Side-chain swaps in a nanobody against a bacterial protein

The target is a bacterial large polyvalent protein-associated domain-containing protein: MTINQYEQYIQEKGWDDRFRYMLLDRMRADCDYFLGNGQIYGNHLWAENVADQIGYMKALWESFPEDGKPEWLTMEQILNYEQEMLALLAANSGSKD

The starting nanobody, numbered sequentially along its chain, is the first template: EVQLVESGGGLVQPGGSLTLSCAASGSISRFFKVAWYRQAPGKKRELVAGIAPFGRTNYMDSVKGRFTISRDNAKNSVYLQMNSLRAEDTAVYYCAARGILARDFNYWGQGTLVTVSS

Predicted complex (target, then binder):
Amino acid sequence: MTINQYEQYIQEKGWDDRFRYMLLDRMRADCDYFLGNGQIYGNHLWAENVADQIGYMKALWESFPEDGKPEWLTMEQILNYEQEMLALLAANSGSKD
Amino acid sequence: EVQLVESGGGLVQPGGSLTLSCAASGSISRFFKVAWYRQAPGKKRELVAGIAPFGRTNYMDSVKGRFTISRDNAKNSVYLQMNSLRAEDTAVYYCAARGILARDFNYWGQGTLVTVSS
Repeated sequence: MTINQYEQYIQEKGWDDRFRYMLLDRMRADCDYFLGNGQIYGNHLWAENVADQIGYMKALWESFPEDGKPEWLTMEQILNYEQEMLALLAANSGSKD
Repeated sequence: EVQLVESGGGLVQPGGSLTLSCAASGSISRFFKVAWYRQAPGKKRELVAGIAPFGRTNYMDSVKGRFTISRDNAKNSVYLQMNSLRAEDTAVYYCAARGILARDFNYWGQGTLVTVSS
């Protein structure tokens, strides 16, 4: 099975479960901040841009076994963050496209 | 403790080129982002260029097209290729790195001086 670059990065680090939960929670909080306060400053995101932030969050979430997925974050919520954050970027660029 | 050591600074003529190197004493993979900052006398330190995993780079506007940041994980090094140098590029250049959980750049080198002069 082919793994993407975010999954490869996470695997190479070899972080334990506690560290990965902590990082994913921090990245979720970064998304909340982006949507509420810092939508034009990607450097408040752990990955410093929306596409990479979401890519890493998906990879971290998927790195947990099914019975180890965090109760406080679902893949649907991650996809919603992606949609909202990309829409906010488009609105702030002034683009109609 | 990981240390960052800059090298490659020196005196160069306007229009010339110079390559700066930043070597990490440990594995550079422990950092999420590495960047070059510079500080000219009497001015605030400013971000010049940064690099994150997968070749994600960013540049200050005045150096776009002239400077290229790159990363060599096997050599634990980050490079700044500086072309078409101008007098205003004269500064002490610092290598800085941000660890995985850090909010800000928390590792800094001692700096290397670049002087662009006739």

All structures and binding effects here are computed rather than measured, and may be mistaken.

Once p.Ser29Thr and p.Arg56Thr are introduced in round 1, the predicted interaction with the target weakens. In the template, Ser29 makes a backbone hydrogen bond to target Lys13, and Arg56 forms a salt bridge with target Asp52. The variant cannot be placed reliably on the target. Threonine is short and uncharged, so loss of the salt bridge is a plausible cause.

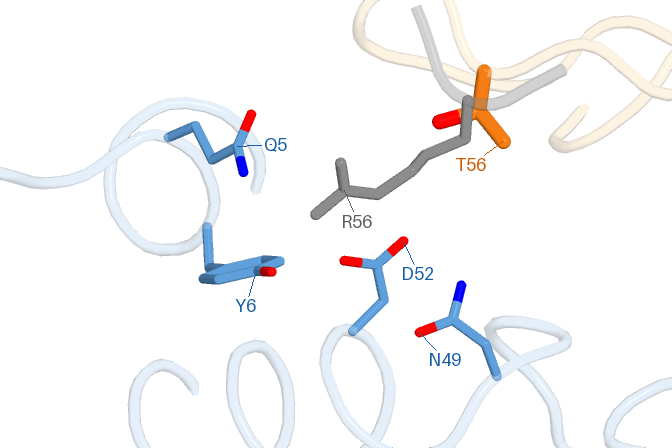
The p.Arg56Thr swap, with the old side chain in gray, the new one in orange, and target Gln5, Tyr6, Asn49 and Asp52 in blue. Here and below, any dashes link polar atoms that lie close in one sampled model; some don't hold up in repeat predictions, and the text doesn't count them.

In round 2, the p.Phe32Gly and p.Phe54Leu variant's engagement with the target is predicted to fade sharply. Binder Phe32 rests against target Trp46, Ala47 and Tyr56, while binder Phe54 covers target Gln5, Tyr6, Tyr9 and Tyr56. No dependable bound structure emerges. Glycine removes a whole side chain and may loosen CDR1, though its effect cannot be separated from that of leucine.

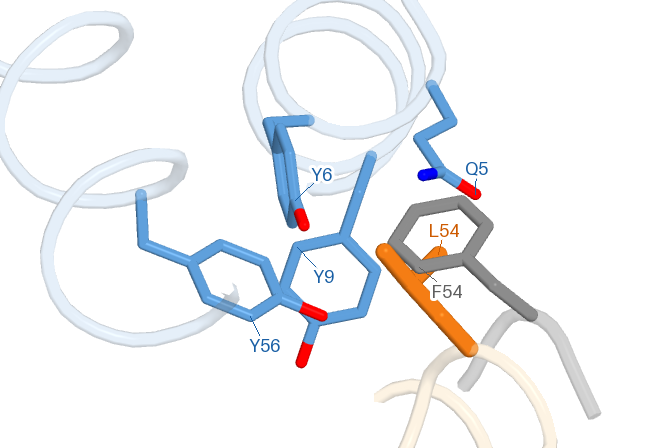
The p.Phe54Leu swap beside target Gln5, Tyr6, Tyr9 and Tyr56.

Round 3 puts p.Lys33Arg and p.Leu101Ile in the nanobody, giving what is expected to be a much poorer binder than the template. Binder Lys33 forms a salt bridge with target Glu48. Binder Leu101 lies against target Phe19 and Leu23, with a backbone hydrogen bond to target Arg26. The new contacts are uncertain, but both swaps preserve chemical class, which suggests that shape matters at one or both sites.

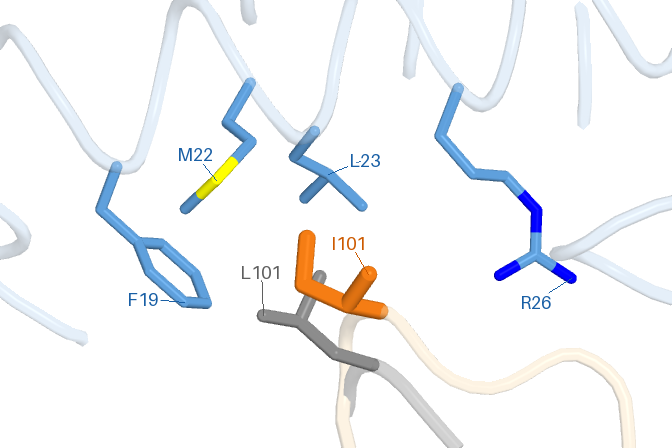
The p.Leu101Ile swap beside target Phe19, Met22, Leu23 and Arg26.

For the p.Arg98Asn and p.Leu101Phe variant of round 4, computed affinity declines steeply. Binder Arg98 pairs with target Glu48 and hydrogen-bonds to the backbone of target Trp46. Asparagine lacks its charge and reach, while phenylalanine may be too bulky for the helical surface that binder Leu101 occupies. Both explanations are inferences, since the variant finds no convincing position on the target.

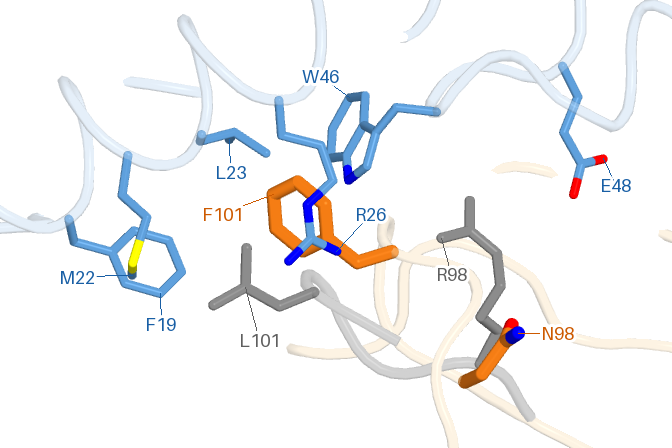
The p.Leu101Phe and p.Arg98Asn swaps, laid onto the template's pose, with target Phe19, Leu23, Arg26, Trp46 and Glu48.

With the template as the baseline, p.Phe32Leu and p.Phe54Leu lower predicted affinity in round 5. Two rings that meet the target's tyrosines and Trp46 give way to smaller hydrophobic groups, whose contacts remain unresolved. The loss is milder than in round 2, which differs only in having glycine at binder position 32. Leucine may retain some packing or loop stiffness that glycine gives up.

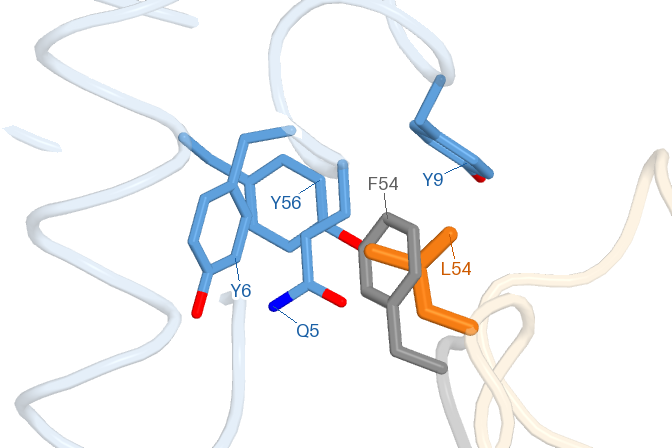
The p.Phe54Leu swap among target Gln5, Tyr6, Tyr9 and Tyr56.

With p.Arg98His and p.Leu101Glu in round 6, the modelled complex seems far more loosely bound. Its geometry is too uncertain to assign contacts. Histidine, shorter and mostly neutral, is unlikely to replace the salt bridge to target Glu48. Glutamate would bring a charge against the nonpolar target residues Phe19 and Leu23, where shedding water should be costly.

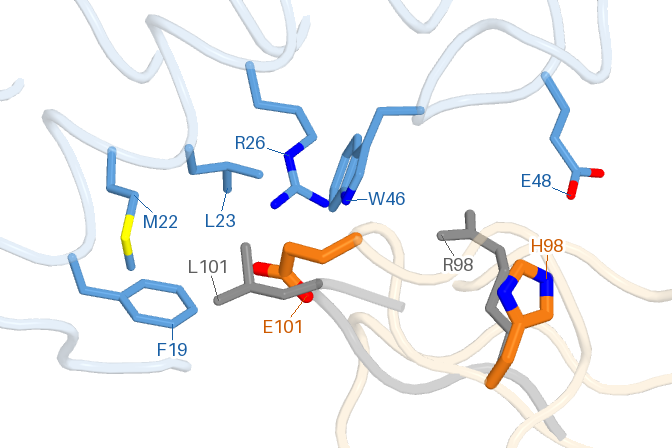
The p.Leu101Glu and p.Arg98His swaps, laid onto the template's pose, with target Phe19, Leu23, Arg26, Trp46 and Glu48.

Once p.Phe31His and p.Phe54Trp are introduced in round 7, the predicted interaction weakens greatly. Binder Phe31 only grazes target Tyr9, whereas binder Phe54 sits among the target's tyrosines. The larger tryptophan may fit that site poorly, but the variant has no trustworthy placement and the histidine could also contribute.

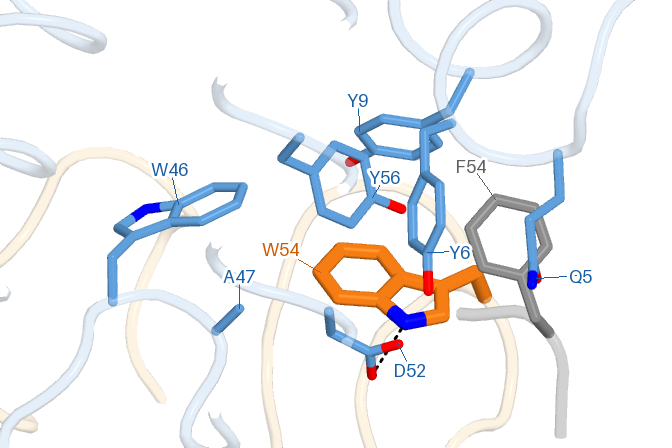
The p.Phe54Trp swap with target Gln5, Tyr6, Tyr9, Trp46 and Tyr56.

In round 8, the p.Phe32Asn and p.Ala52Leu variant's engagement with the target is predicted to intensify. Binder Asn32 gives up the ring's contacts with target Ala47 and Tyr56, but stays against target Trp46 and hydrogen-bonds to its backbone. Binder Leu52 reaches target Glu48, where alanine makes no lasting contact.

Elsewhere, binder Asn58 gains a hydrogen bond to target Glu48, and binder Arg98 loses its bond to the target Trp46 backbone. The pair appears to fit this target loop better overall, although neither swap can take the credit alone. Both are carried forward in the new template.

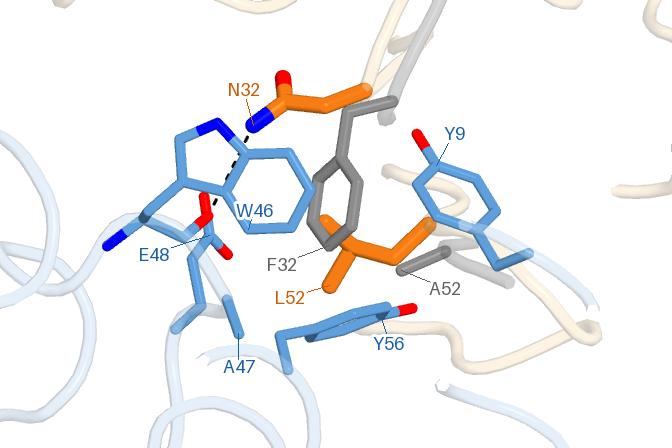
The p.Phe32Asn and p.Ala52Leu swaps with target Tyr9, Trp46, Ala47, Glu48 and Tyr56.

Round 9 places p.Lys33His and p.Asn58Lys in the nanobody, and the prediction is a much poorer binder than the template. Both original residues engage target Glu48, Lys33 through a salt bridge and Asn58 through a hydrogen bond. The variant's binding geometry is unclear. A lysine at position 58 apparently cannot make up for the two displaced partners, perhaps because the charge must be precisely located.

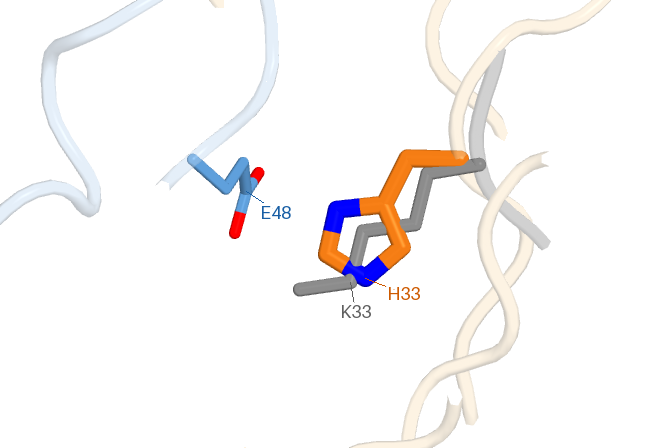
The p.Lys33His swap beside target Glu48.

For the p.Leu52His and p.Arg103Glu variant of round 10, predicted affinity falls a long way. Binder Leu52 leans on target Glu48. Binder Arg103 lies against target Arg26, despite their like charges, and forms a salt bridge with target Asp30. Glutamate could relieve the first pairing but would repel the aspartate, and histidine may not reproduce leucine's packing. No reliable complex is available to distinguish these possibilities.

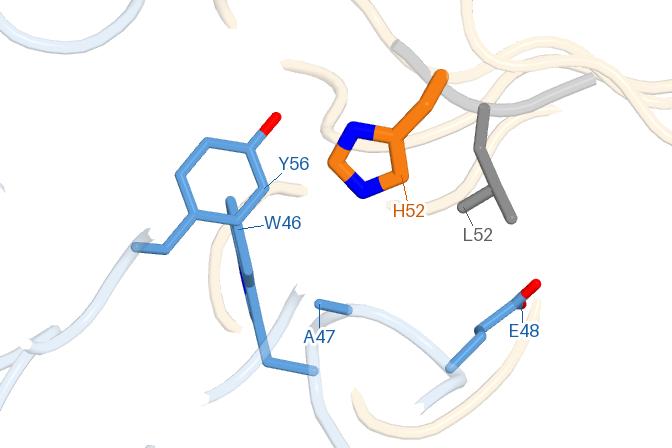
The p.Leu52His swap with target Trp46, Ala47, Glu48 and Tyr56.

Relative to the template, p.Phe54Tyr and p.Arg56Gln greatly lower computed affinity in round 11. In this template, Phe54 contacts target Gln5 and Tyr9, and Arg56 lies against target Asp52 in a salt bridge. Glutamine removes the positive charge, while tyrosine adds a hydroxyl that needs room and a partner. Either might explain the loss, as the new contacts cannot be established.

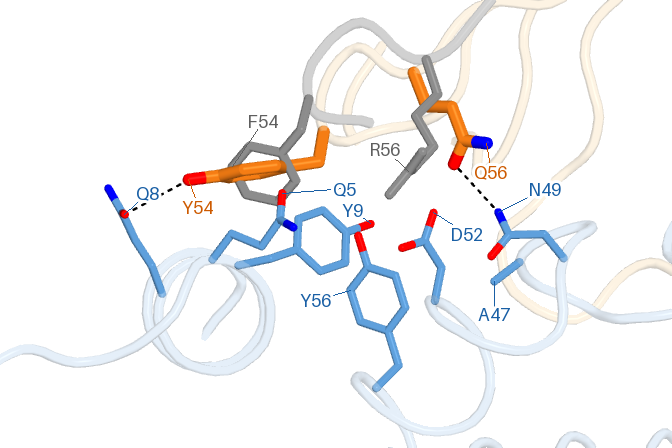
The p.Phe54Tyr and p.Arg56Gln swaps with target Gln5, Tyr9, Asn49, Asp52 and Tyr56.

With p.Arg30Tyr and p.Arg56Gln in round 12, the modelled complex seems much more loosely bound. Binder Arg30 only brushes target Lys13, and tyrosine finds no stable contact. Binder Gln56 skims target Asn49 and Asp52 without the salt bridge. Binder Ser29 gains packing against target Lys13, but binder Asn32 and Asn58 lose their hydrogen bonds to the target. Every removal of Arg56 so far accompanies a loss, suggesting that its charge matters, though it is never changed alone.

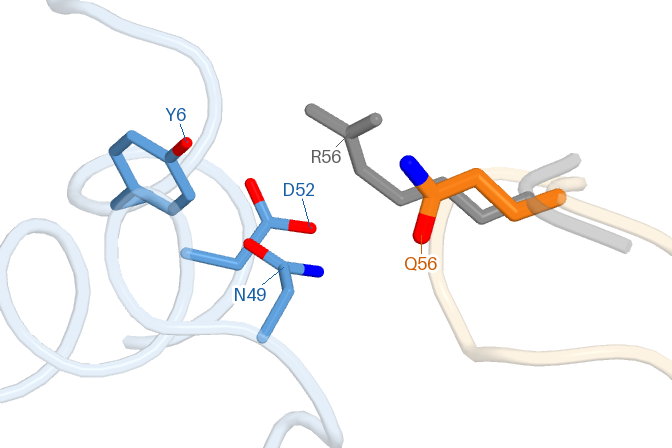
The p.Arg56Gln swap beside target Tyr6, Asn49 and Asp52.

Once p.Phe54Trp and p.Ile100Tyr are introduced in round 13, the computed interaction weakens markedly. Binder Ile100 nestles among target Trp15, Phe19, Leu23 and Trp46. Tyrosine keeps most of these contacts and adds hydrogen bonds to target Tyr9 and Lys13, but leaves Leu23. Binder Trp54 retains target Tyr9 and trades Gln5 for Trp46, Ala47 and Tyr56.

Meanwhile, binder Asn32 and Asn58 lose their hydrogen bonds, and binder Arg56 loses its packing against target Asp52. The larger rings may gain their contacts by displacing the rest of the interface, so added contacts need not mean a better fit.

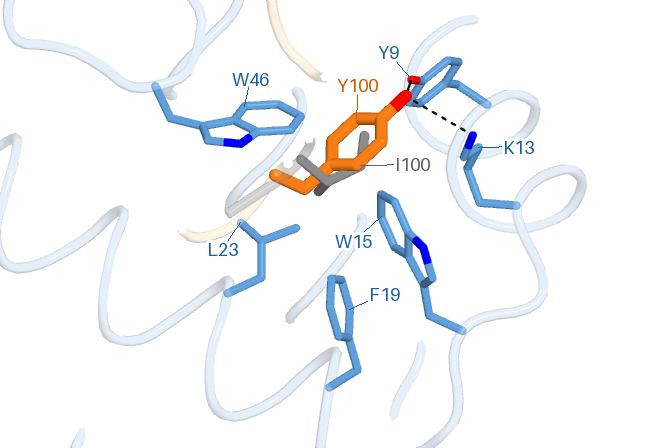
The p.Ile100Tyr swap with target Tyr9, Lys13, Trp15, Phe19, Leu23 and Trp46.

In round 14, the p.Asn32His and p.Phe54Leu variant's engagement with the target is expected to intensify. Binder His32 preserves both the packing against target Trp46 and the hydrogen bond to its backbone. Binder Leu54 touches target Tyr6 and Tyr56 as well as Gln5 and Tyr9, suggesting that the smaller side chain seats more fully. Binder Asn58 loses its hydrogen bond, and binder Arg56 its packing against target Asp52.

The same leucine appears in the losses of rounds 2 and 5, so its value may depend on the residues at binder positions 32 and 52. This variant becomes the template.

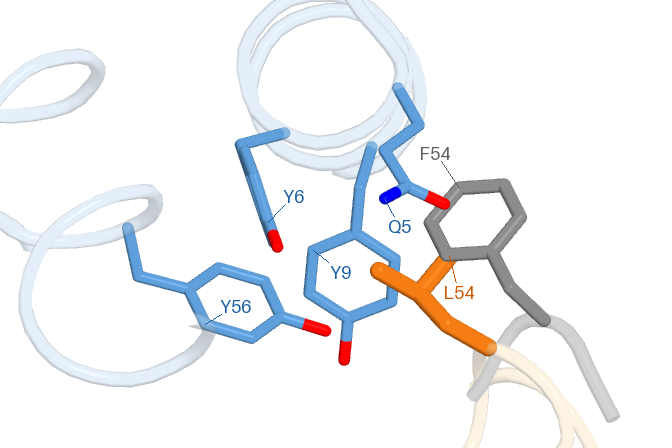
The p.Phe54Leu swap with target Gln5, Tyr6, Tyr9 and Tyr56.

Round 15 puts p.Pro53Met and p.Arg98Val in the nanobody, which is predicted to make it a poorer binder than the template. Binder Pro53 rests on target Tyr9, which methionine hardly reaches. Binder Val98 makes no consistent contact, so the arginine's salt bridge with target Glu48 disappears. Binder Leu54 also slips away from target Gln5, possibly because proline helps to hold CDR2 in shape.

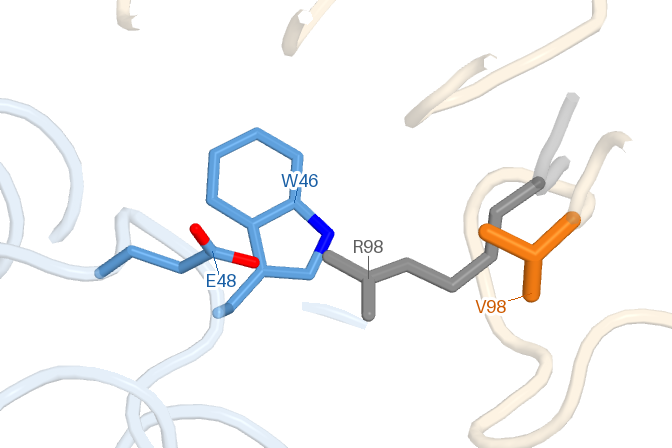
The p.Arg98Val swap beside target Trp46 and Glu48.

For the p.His32Gln and p.Leu54Ile variant of round 16, predicted affinity improves greatly. Binder Gln32 holds target Trp46 as histidine does, by packing and a hydrogen bond to its backbone. Binder Ile54 keeps target Gln5, Tyr6 and Tyr9 but releases Tyr56. These local contacts do not explain so large a gain.

The benefit may lie nearby: binder Pro53 now meets target Trp46 and binder Asn58 regains its hydrogen bond to target Glu48, although binder Arg56 loses packing against target Asn49. Both swaps are kept.

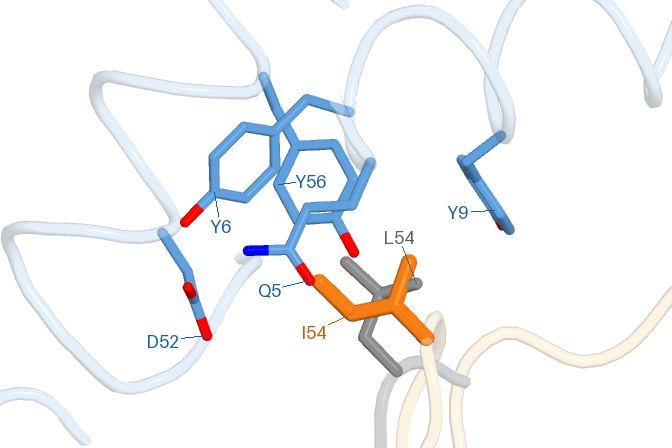
The p.Leu54Ile swap with target Gln5, Tyr6, Tyr9, Asp52 and Tyr56.

The best design carries p.Phe32Gln, p.Ala52Leu and p.Phe54Ile relative to the start. It has a confidently modelled interface and is predicted to bind far better than the starting nanobody.

Its sequence is: EVQLVESGGGLVQPGGSLTLSCAASGSISRFQKVAWYRQAPGKKRELVAGILPIGRTNYMDSVKGRFTISRDNAKNSVYLQMNSLRAEDTAVYYCAARGILARDFNYWGQGTLVTVSS

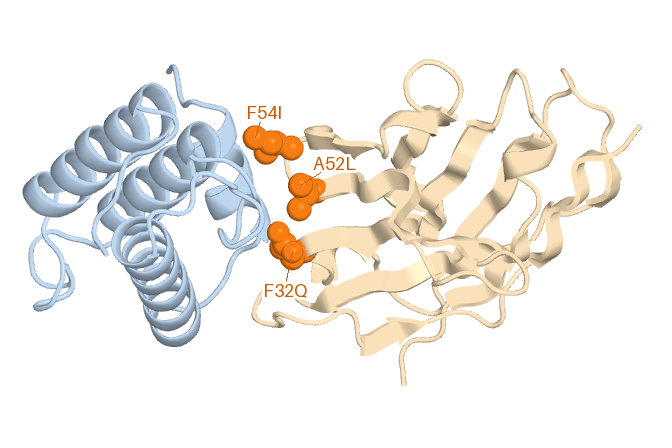
The whole final complex, with the target in pale blue, the binder in pale orange, and side chains that differ from the start as orange spheres.

The predictions favor a binder that surrounds the target loop from Trp46 to Glu48. Binder position 32 suits a polar side chain able to bond to the loop's backbone, with glutamine in the best combination. Target Glu48 takes positive charges from binder Lys33 and Arg98, a hydrogen bond from Asn58 and packing from Leu52. Binder Arg56 and Arg103 add salt bridges to target Asp52 and Asp30, respectively.

On the target's hydrophobic surfaces, the predictions favor compact aliphatic groups: binder Pro53 and Ile54 against the helix bearing target Tyr6 and Tyr9, and binder Ile100 and Leu101 against target Phe19 and Leu23. They disfavor variants that remove the salt bridges, put glycine at binder position 32, place tryptophan or tyrosine at 54 or tyrosine at 100, or replace Leu101. Because the swaps come in pairs, these preferences are firmer for the combinations than for any single residue.